The target is an immunity protein Imm33 domain-containing protein from Actinomycetes.

Target sequence: MSQYVEFIPKAGAAMTTHNVLNGAGRIKWMLRVPPKAPADNGWRIFSEIDTSEYLADTNNFEIVDYNELCGMEPALIGIWDLPIGSDLQMVIDEDGKHIFDTPTGRKIPLEEQYIPPQFRQ

Starting minibinder sequence: DKAERFLLRLIATWLELAKKFLEKAEKGEDSPEKELKDMARDTEFVDLNIYGYARLVKRRGKEVSPRTKRIIEIVDKIIDRVLDVALTLLAAKQ

The predicted pose of the binder on its target:
Amino acid sequence: MSQYVEFIPKAGAAMTTHNVLNGAGRIKWMLRVPPKAPADNGWRIFSEIDTSEYLADTNNFEIVDYNELCGMEPALIGIWDLPIGSDLQMVIDEDGKHIFDTPTGRKIPLEEQYIPPQFRQ
Amino acid sequence: DKAERFLLRLIATWLELAKKFLEKAEKGEDSPEKELKDMARDTEFVDLNIYGYARLVKRRGKEVSPRTKRIIEIVDKIIDRVLDVALTLLAAKQ
Repeated sequence: MSQYVEFIPKAGAAMTTHNVLNGAGRIKWMLRVPPKAPADNGWRIFSEIDTSEYLADTNNFEIVDYNELCGMEPALIGIWDLPIGSDLQMVIDEDGKHIFDTPTGRKIPLEEQYIPPQFRQ
Repeated sequence: DKAERFLLRLIATWLELAKKFLEKAEKGEDSPEKELKDMARDTEFVDLNIYGYARLVKRRGKEVSPRTKRIIEIVDKIIDRVLDVALTLLAAKQ
């Protein structure tokens, strides 16, 4: 049994694709939409290989615990509390993982990113 | 235009299933956990596509047509109802 880690208290659930969950594609796009259910945190997480045709099929999606996604990709911890309407892209280079605002191309600096209590300091 | 046709077709297909789901729930008929999860996911998928379409139209410098906007407003209320029912029934199975 894999061990669940609660990085973010009451983080709720997000919607993602099977390509993300099975590791076929690296997380690339993150969109936060207005939540429709109490447990829904509004995050929608897509992989770099998710084509328009793939995303047009509901059977390729799953609703999953957000902390579980954070365990798979820690960069999702840092975006946790960015506002509804956030439209982000993750870029990986020699210097690490970077989060960009898709509309403006602005890099989201680390001081604007969420840090769980257990990782502060 | 192509994006609008996709959205409206998606809504029509989903709406047929959502109405049957709500009628089943109103009659007190039991739904398997998988059907409840699939309905919740499918409903969130429609909502995602509504949001995505609105963003696409705005990016093109246009507005959603009055007819499509009215359809979306009606569908949004049905989405709320379907999610409430599906998630309540899922919680009852826990």

All structures and binding effects described here are computed predictions, not experimental measurements.

Step 1. Binder Asp47 rests against target Lys36, and binder Arg55 forms a salt bridge with target Asp87. Is predicted binding better, worse or the same after mutating aspartate 47 to alanine and arginine 55 to asparagine?

Prediction: Far worse than the start, which remains the incumbent, the best design so far. No reliable bound arrangement emerges. Losing the charge pair may matter, but this step cannot separate the two mutations.

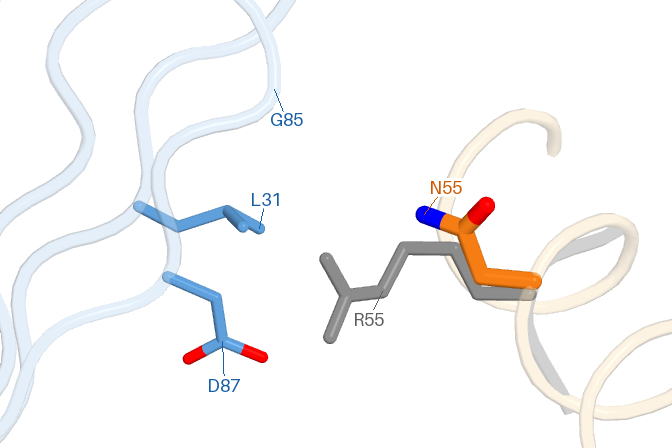
Arginine 55 to asparagine is overlaid on the earlier pose near target Leu31 and Asp87, with the old side chain gray, the new one orange and target residues blue. Only one of the repeated predictions is pictured each time, with dashes for its possible hydrogen bonds; the text counts only contacts that most of the models share.

Step 2. Binder Phe45 lies against target Ala56, Asp57, Thr58 and Phe61, and binder Ile79 against target Lys36. Are phenylalanine 45 to leucine and isoleucine 79 to tryptophan expected to weaken binding?

Prediction: Yes, greatly, and the binder's placement becomes uncertain. Leucine may cover less of the patch than the ring does, or tryptophan may crowd the lysine.

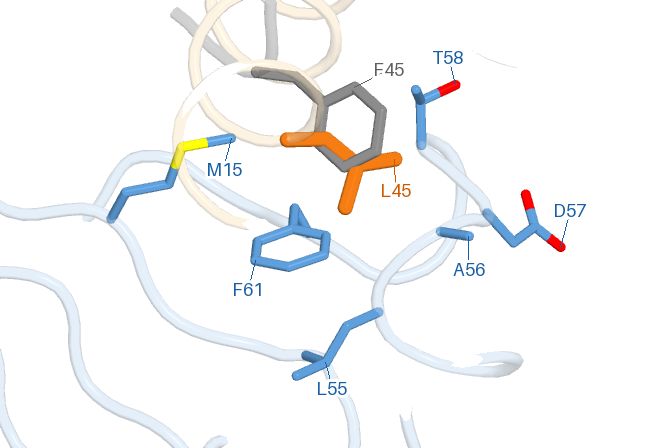
Phenylalanine 45 to leucine is shown with target Ala56, Asp57, Thr58 and Phe61.

Step 3. Binder Glu44 pairs with target Arg44 but sits near the like charge of target Asp40. Could glutamate 44 to arginine boost modelled affinity?

Prediction: No, it likely falls sharply, with no dependable pose. Reversing the charge may introduce repulsion from target Arg44 and nearby Lys36.

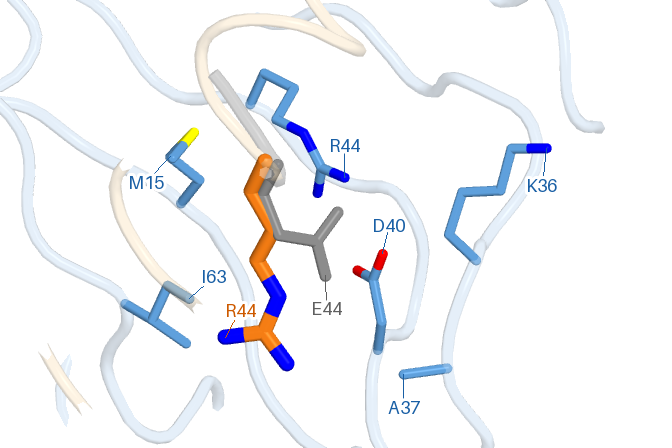
Glutamate 44 to arginine is overlaid on the earlier pose near target Lys36, Asp40 and Arg44.

Step 4. Binder Arg41 hydrogen-bonds to target Asn59 and touches Phe61 and Ile63, while binder Glu44 pairs with target Arg44. How should arginine 41 to histidine with glutamate 44 to tryptophan compare with the incumbent?

Prediction: Far worse, and the complex is poorly defined. Histidine may lack arginine's reach, and tryptophan may be too bulky.

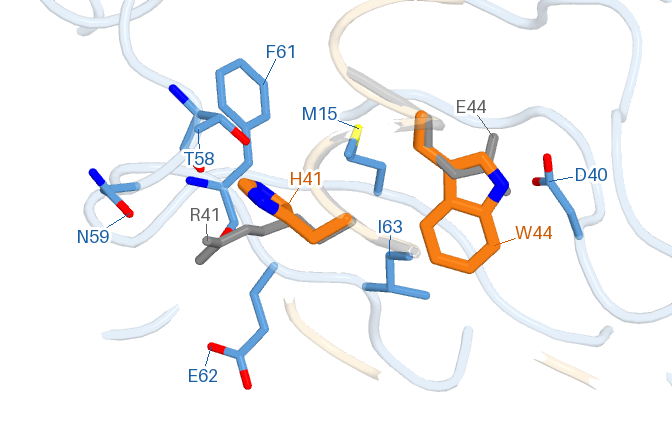
Arginine 41 to histidine and glutamate 44 to tryptophan are overlaid near target Asp40, Asn59, Phe61 and Ile63.

Step 5. Binder Arg41 and Phe45 both touch target Phe61. Are arginine 41 to lysine and phenylalanine 45 to threonine predicted to hurt binding?

Prediction: Yes, severely. No clear pose remains. Lysine keeps the charge but offers fewer hydrogen bonds, and threonine is small and polar, so either could be responsible.

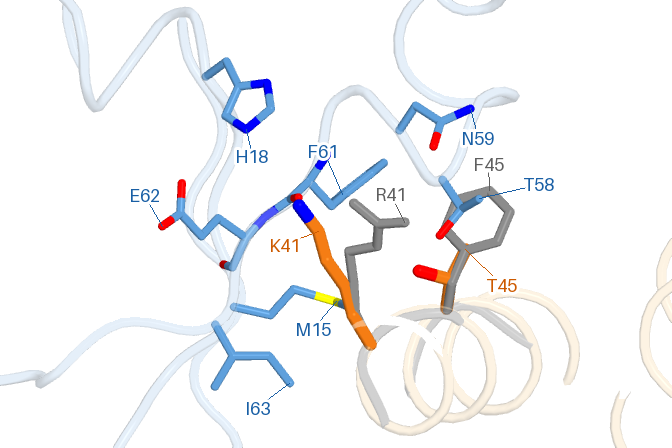
Arginine 41 to lysine and phenylalanine 45 to threonine are overlaid near target Thr58, Asn59 and Phe61.

Step 6. Binder Ala40 only grazes target Ile63. Could alanine 40 to arginine strengthen computed binding?

Prediction: No, it likely weakens greatly, and the pose is uncertain. A long, charged side chain may fit poorly beside this nonpolar residue.

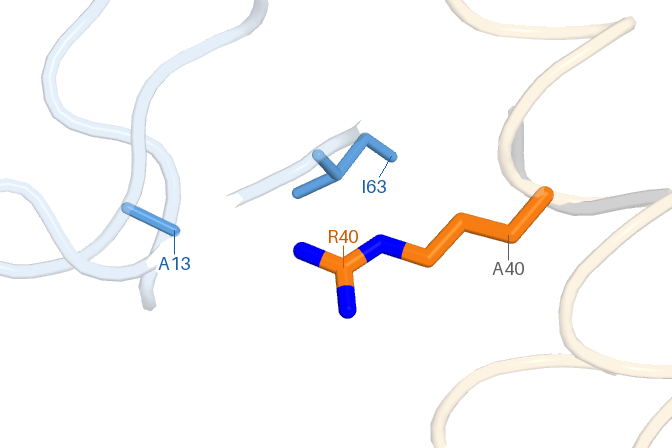
Alanine 40 to arginine is overlaid near target Ala13 and Ile63.

Step 7. Binder Glu44 sits by target Asp40 and Arg44. Is glutamate 44 to lysine expected to make binding better, worse or the same?

Prediction: Far worse, without a trustworthy pose. Lysine fares like arginine, suggesting that positive charge is unwelcome here despite the nearby aspartate.

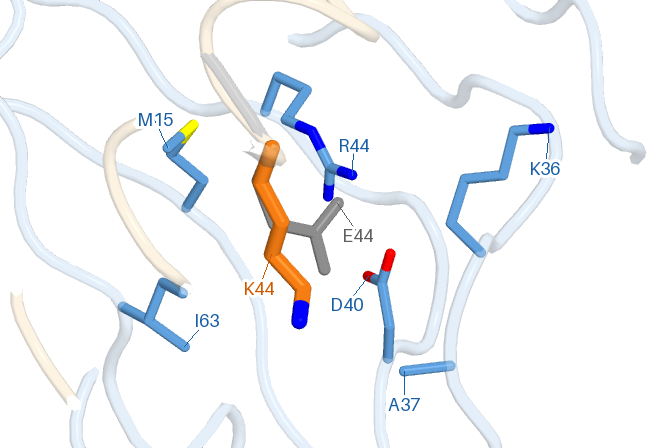
Glutamate 44 to lysine is overlaid near target Lys36, Asp40 and Arg44.

Step 8. Binder Leu48 nestles against target Arg44, Phe46 and Phe61, and binder Leu83 against target Lys36. Will leucine 48 to arginine with leucine 83 to tyrosine lower predicted affinity?

Prediction: Yes, by a wide margin, leaving the contacts unresolved. Burying a positive charge among aromatic rings and another arginine is plausibly costly, though the tyrosine may contribute.

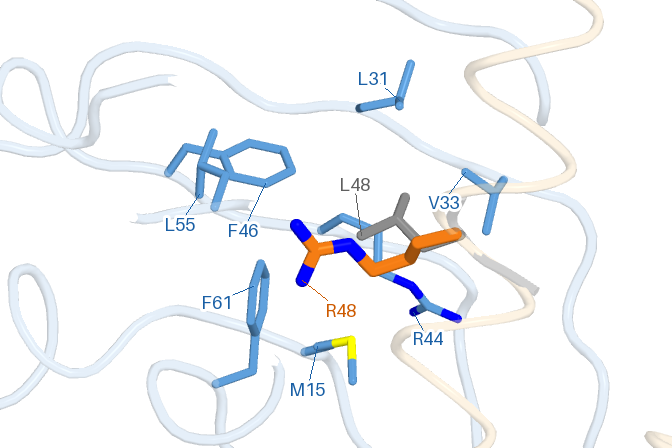
Leucine 48 to arginine is overlaid near target Arg44, Phe46 and Phe61.

Step 9. Binder Asp76 makes a salt bridge with target Lys36. Could aspartate 76 to leucine improve modelled binding?

Prediction: No, it likely drops steeply. The leucine only brushes target Lys36, binder Ile79 loses that lysine, and binder Leu48 loses target Phe61. The salt bridge may therefore help position other parts of the interface.

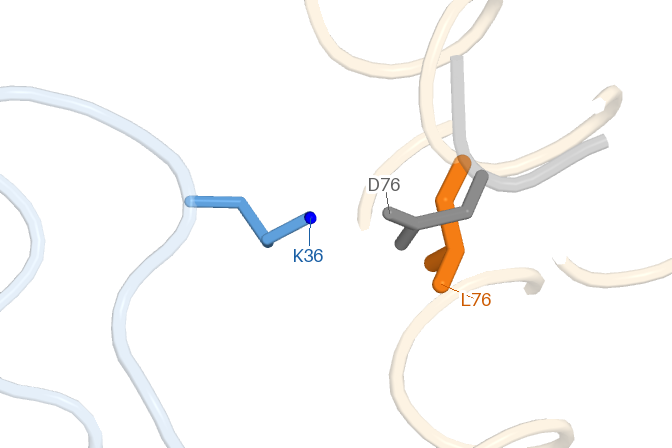
Aspartate 76 to leucine is shown with target Lys36.

Step 10. Binder Arg55 pairs with target Asp87. Is arginine 55 to asparagine alone predicted to be better than, worse than or equal to the incumbent?

Prediction: Far worse, with no settled placement. This mutation is damaging even with binder Asp47 intact, probably because short, neutral asparagine cannot replace the salt bridge.

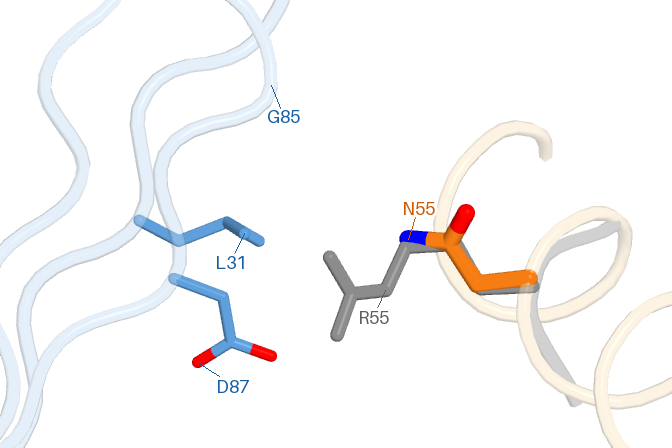
Arginine 55 to asparagine is overlaid near target Leu31, Gly85 and Asp87.

Step 11. Binder Gly52 has no consistent target contact, and binder Leu87 just skims target Ala37. Are glycine 52 to glutamine and leucine 87 to tyrosine expected to weaken binding?

Prediction: No, the variant ranks far better and becomes the incumbent. Binder Gln52 meets target Leu31, binder Tyr87 settles against target Ala37, and binder Leu48 gains target Met15. The larger side chains probably extend the contact surface, and replacing glycine may steady the helix. Neither mutation can be credited alone.

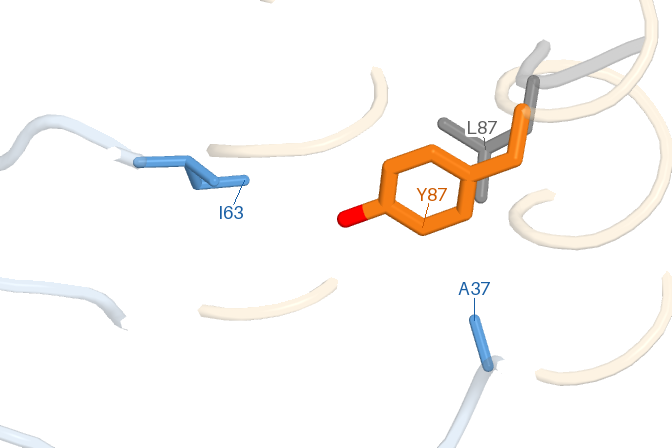
Leucine 87 to tyrosine is shown with target Ala37 and Ile63.

Step 12. Binder Glu44 now touches target Met15, while still pairing with target Arg44 close to Asp40. Could glutamate 44 to leucine boost predicted affinity?

Prediction: Yes, it likely does, and the mutation joins the incumbent. Binder Leu44 contacts target Met15, Lys36 and Ile63. Binder Arg41 gains hydrogen bonds to target Thr58 and the Phe61 backbone, although binder Ile79 loses target Lys36. Nonpolar packing and relief from repulsion by target Asp40 apparently outweigh the lost salt bridge.

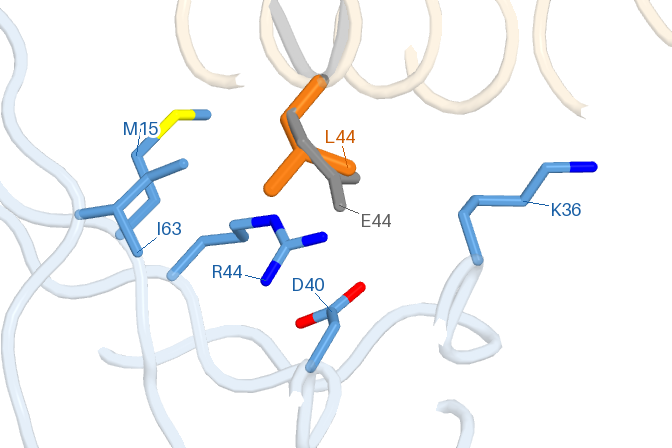
Glutamate 44 to leucine is shown with target Met15, Lys36, Asp40, Arg44 and Ile63.

Step 13. Binder Phe45 covers target Ala56 through Thr58 and Phe61, and binder Tyr87 leans on target Ala37. Do phenylalanine 45 to leucine and tyrosine 87 to arginine leave computed binding better, worse or unchanged?

Prediction: Far worse than the incumbent, with no convincing complex. Both mutations remove an aromatic ring, and either loss of packing could matter.

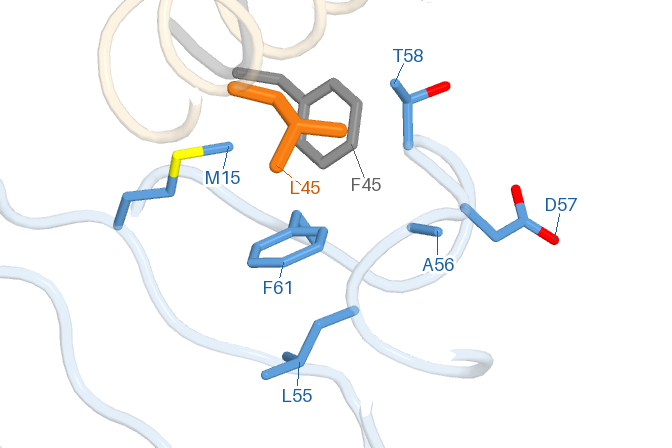
Phenylalanine 45 to leucine appears beside target Ala56, Asp57, Thr58 and Phe61.

Step 14. Binder Phe6 touches target Ala56, and binder Leu83 touches target Lys36. Are phenylalanine 6 to histidine and leucine 83 to glycine predicted to reduce binding?

Prediction: Yes, the variant ranks worse. Binder His6 makes no lasting contact, binder Gly83 only grazes target Lys36, Ala37 and Pro38, and binder Leu44 loses target Lys36. Thinner packing is a likely cause, and glycine may also loosen its helix.

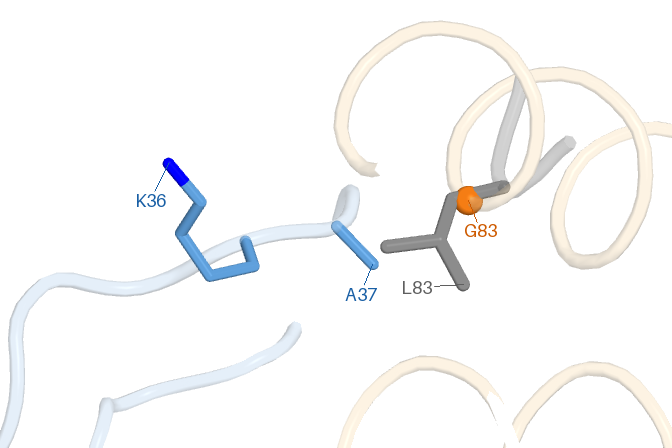
Leucine 83 to glycine is shown with target Lys36 and Ala37.

Step 15. Binder Arg55 pairs with target Asp87, and binder Leu83 lies along target Lys36. Could arginine 55 to glutamine with leucine 83 to glutamate raise modelled affinity?

Prediction: No, it likely falls greatly, and no pose is reliable. Glutamine, like asparagine, lacks the charge for a salt bridge. Any attraction between the new glutamate and target Lys36 seems unable to compensate.

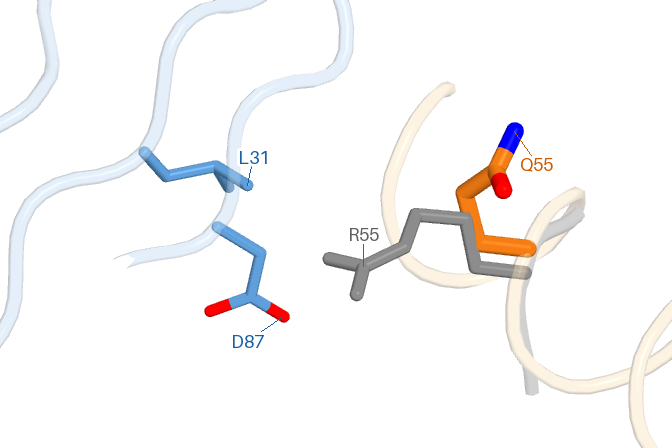
Arginine 55 to glutamine is overlaid near target Leu31 and Asp87.

Step 16. Binder Arg41 hydrogen-bonds to target Thr58 and Phe61, both also touched by binder Phe45. How should arginine 41 to tyrosine with phenylalanine 45 to isoleucine rank against the incumbent?

Prediction: Far lower, with the placement in doubt. Tyrosine probably cannot reproduce arginine's hydrogen bonds, and branched isoleucine may substitute poorly for a flat ring.

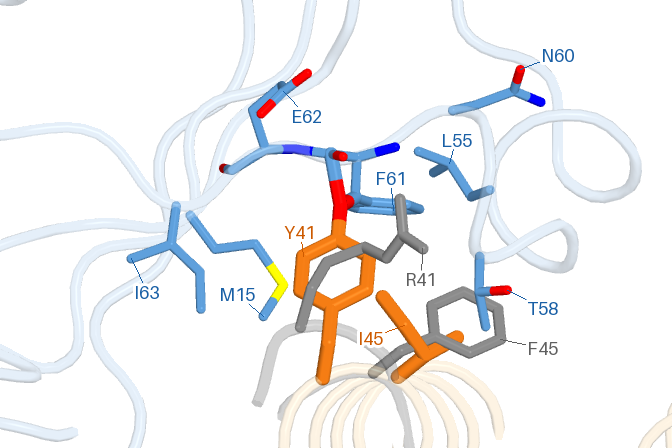
Arginine 41 to tyrosine and phenylalanine 45 to isoleucine are shown with target Thr58, Phe61 and Ile63.

Step 17. Binder Phe45 covers the patch around target Thr58, and binder Tyr51 contacts target Leu31, Val33 and Pro34. Are phenylalanine 45 to leucine and tyrosine 51 to phenylalanine expected to impair binding?

Prediction: Yes, heavily, and no firm pose results. Every variant with leucine at binder position 45 fares badly, which suggests the ring matters, although the lost tyrosine hydroxyl could also count.

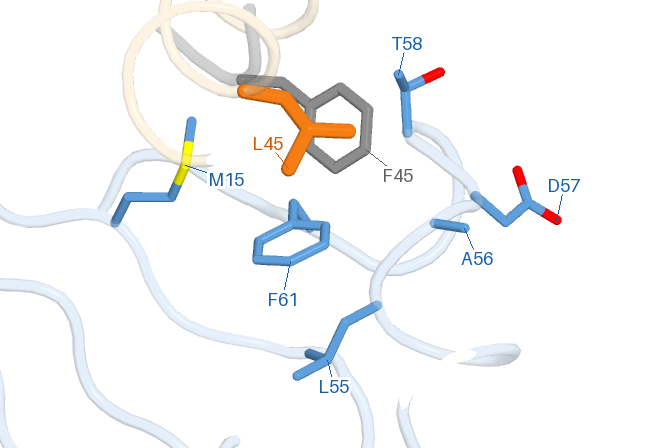
Phenylalanine 45 to leucine is drawn among target Ala56, Asp57, Thr58 and Phe61.

Step 18. Binder Arg41 engages target Thr58, Phe61 and Ile63, and binder Asp47 touches target Lys36. Could arginine 41 to serine with aspartate 47 to valine enhance predicted binding?

Prediction: No, a large loss is likely, and the interface is ill defined. Serine may be too short to reach the target backbone, while valine removes a negative charge near the lysine and suits helices poorly.

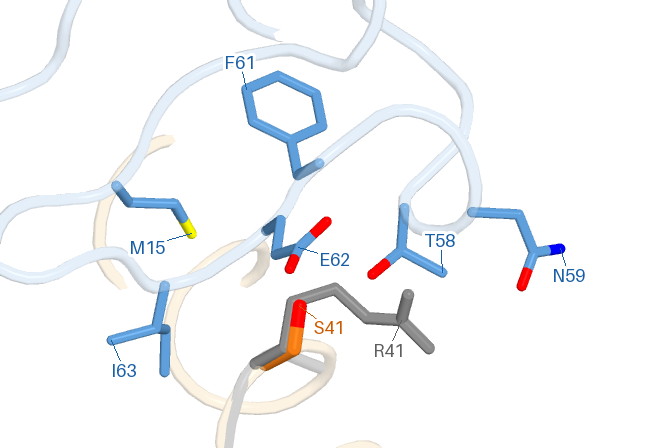
Arginine 41 to serine is overlaid near target Thr58, Phe61 and Ile63.

Step 19. Binder Arg41 hydrogen-bonds to the target's Thr58 side chain and its Thr58 and Phe61 backbone, while binder Asp47 meets target Lys36. Is predicted binding better, worse or the same with arginine 41 to lysine and aspartate 47 to threonine?

Prediction: Worse. Binder Lys41 still touches target Phe61 and Ile63 but hydrogen-bonds only to the Thr58 backbone. Binder Thr47 keeps contact with target Lys36, binder Leu44 loses it, and binder Leu48 trades target Met15 for Phe61. The sparser hydrogen bonding may explain the decline, though neither mutation is isolated.

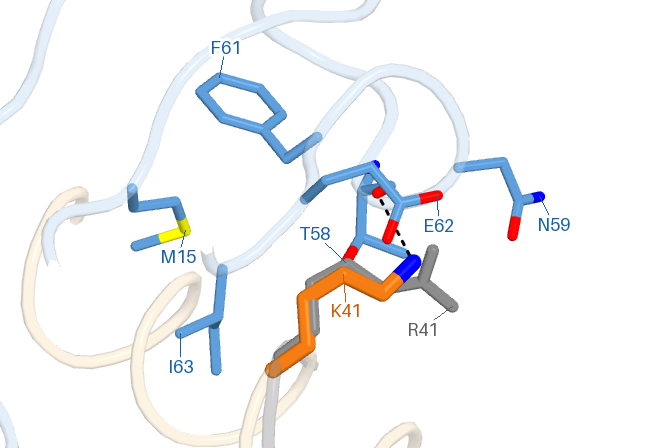
Arginine 41 to lysine is shown with target Thr58, Phe61 and Ile63.

Which design ranks best overall?

Prediction: The design from step 12, which ranks far above the start and has a confidently modelled interface. It carries glutamate 44 to leucine, glycine 52 to glutamine and leucine 87 to tyrosine.

Final sequence: DKAERFLLRLIATWLELAKKFLEKAEKGEDSPEKELKDMARDTLFVDLNIYQYARLVKRRGKEVSPRTKRIIEIVDKIIDRVLDVAYTLLAAKQ

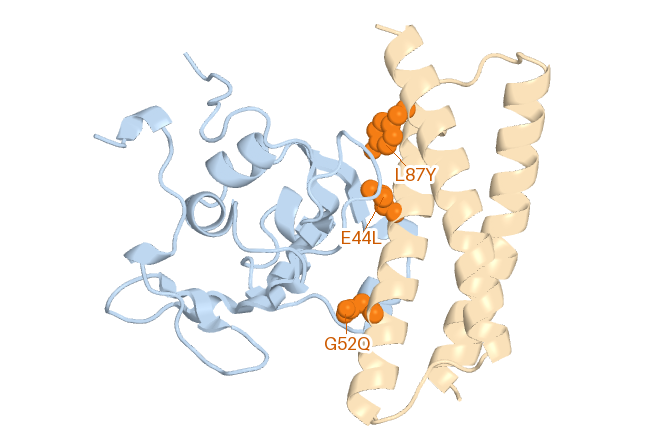
The final complex shows the target in pale blue and the binder in pale orange, with side chains that differ from the start as orange spheres.

What does this target want from a binder?

The predictions favor a nonpolar center on the binder's second helix: Leu44 against target Met15, Lys36 and Ile63, Phe45 over target Ala56 through Thr58 and Phe61, Leu48 against target Met15, Arg44 and Phe46, and Tyr51 against target Leu31, Val33 and Pro34. Around it they favor polar anchors, with binder Arg41 and Asp42 hydrogen-bonding to target Thr58, binder Arg55 pairing with target Asp87, and binder Asp76 and Asp80 pairing with target Lys36.

Binder Phe6, Asp47 and Leu83 add further packing. Binder Gln52 and Tyr87 are favored together, though only the tyrosine shows a clear contact in the final model.

The clearest things to avoid in the binder, judging by the predictions for single mutations, are positive charge at 44, arginine at 40, and losing the salt bridges at 55 or 76. Paired mutations also argue, less directly, against replacing Arg41, removing the ring at 45, putting a charge at 48, or reducing the packing at 6 and 83.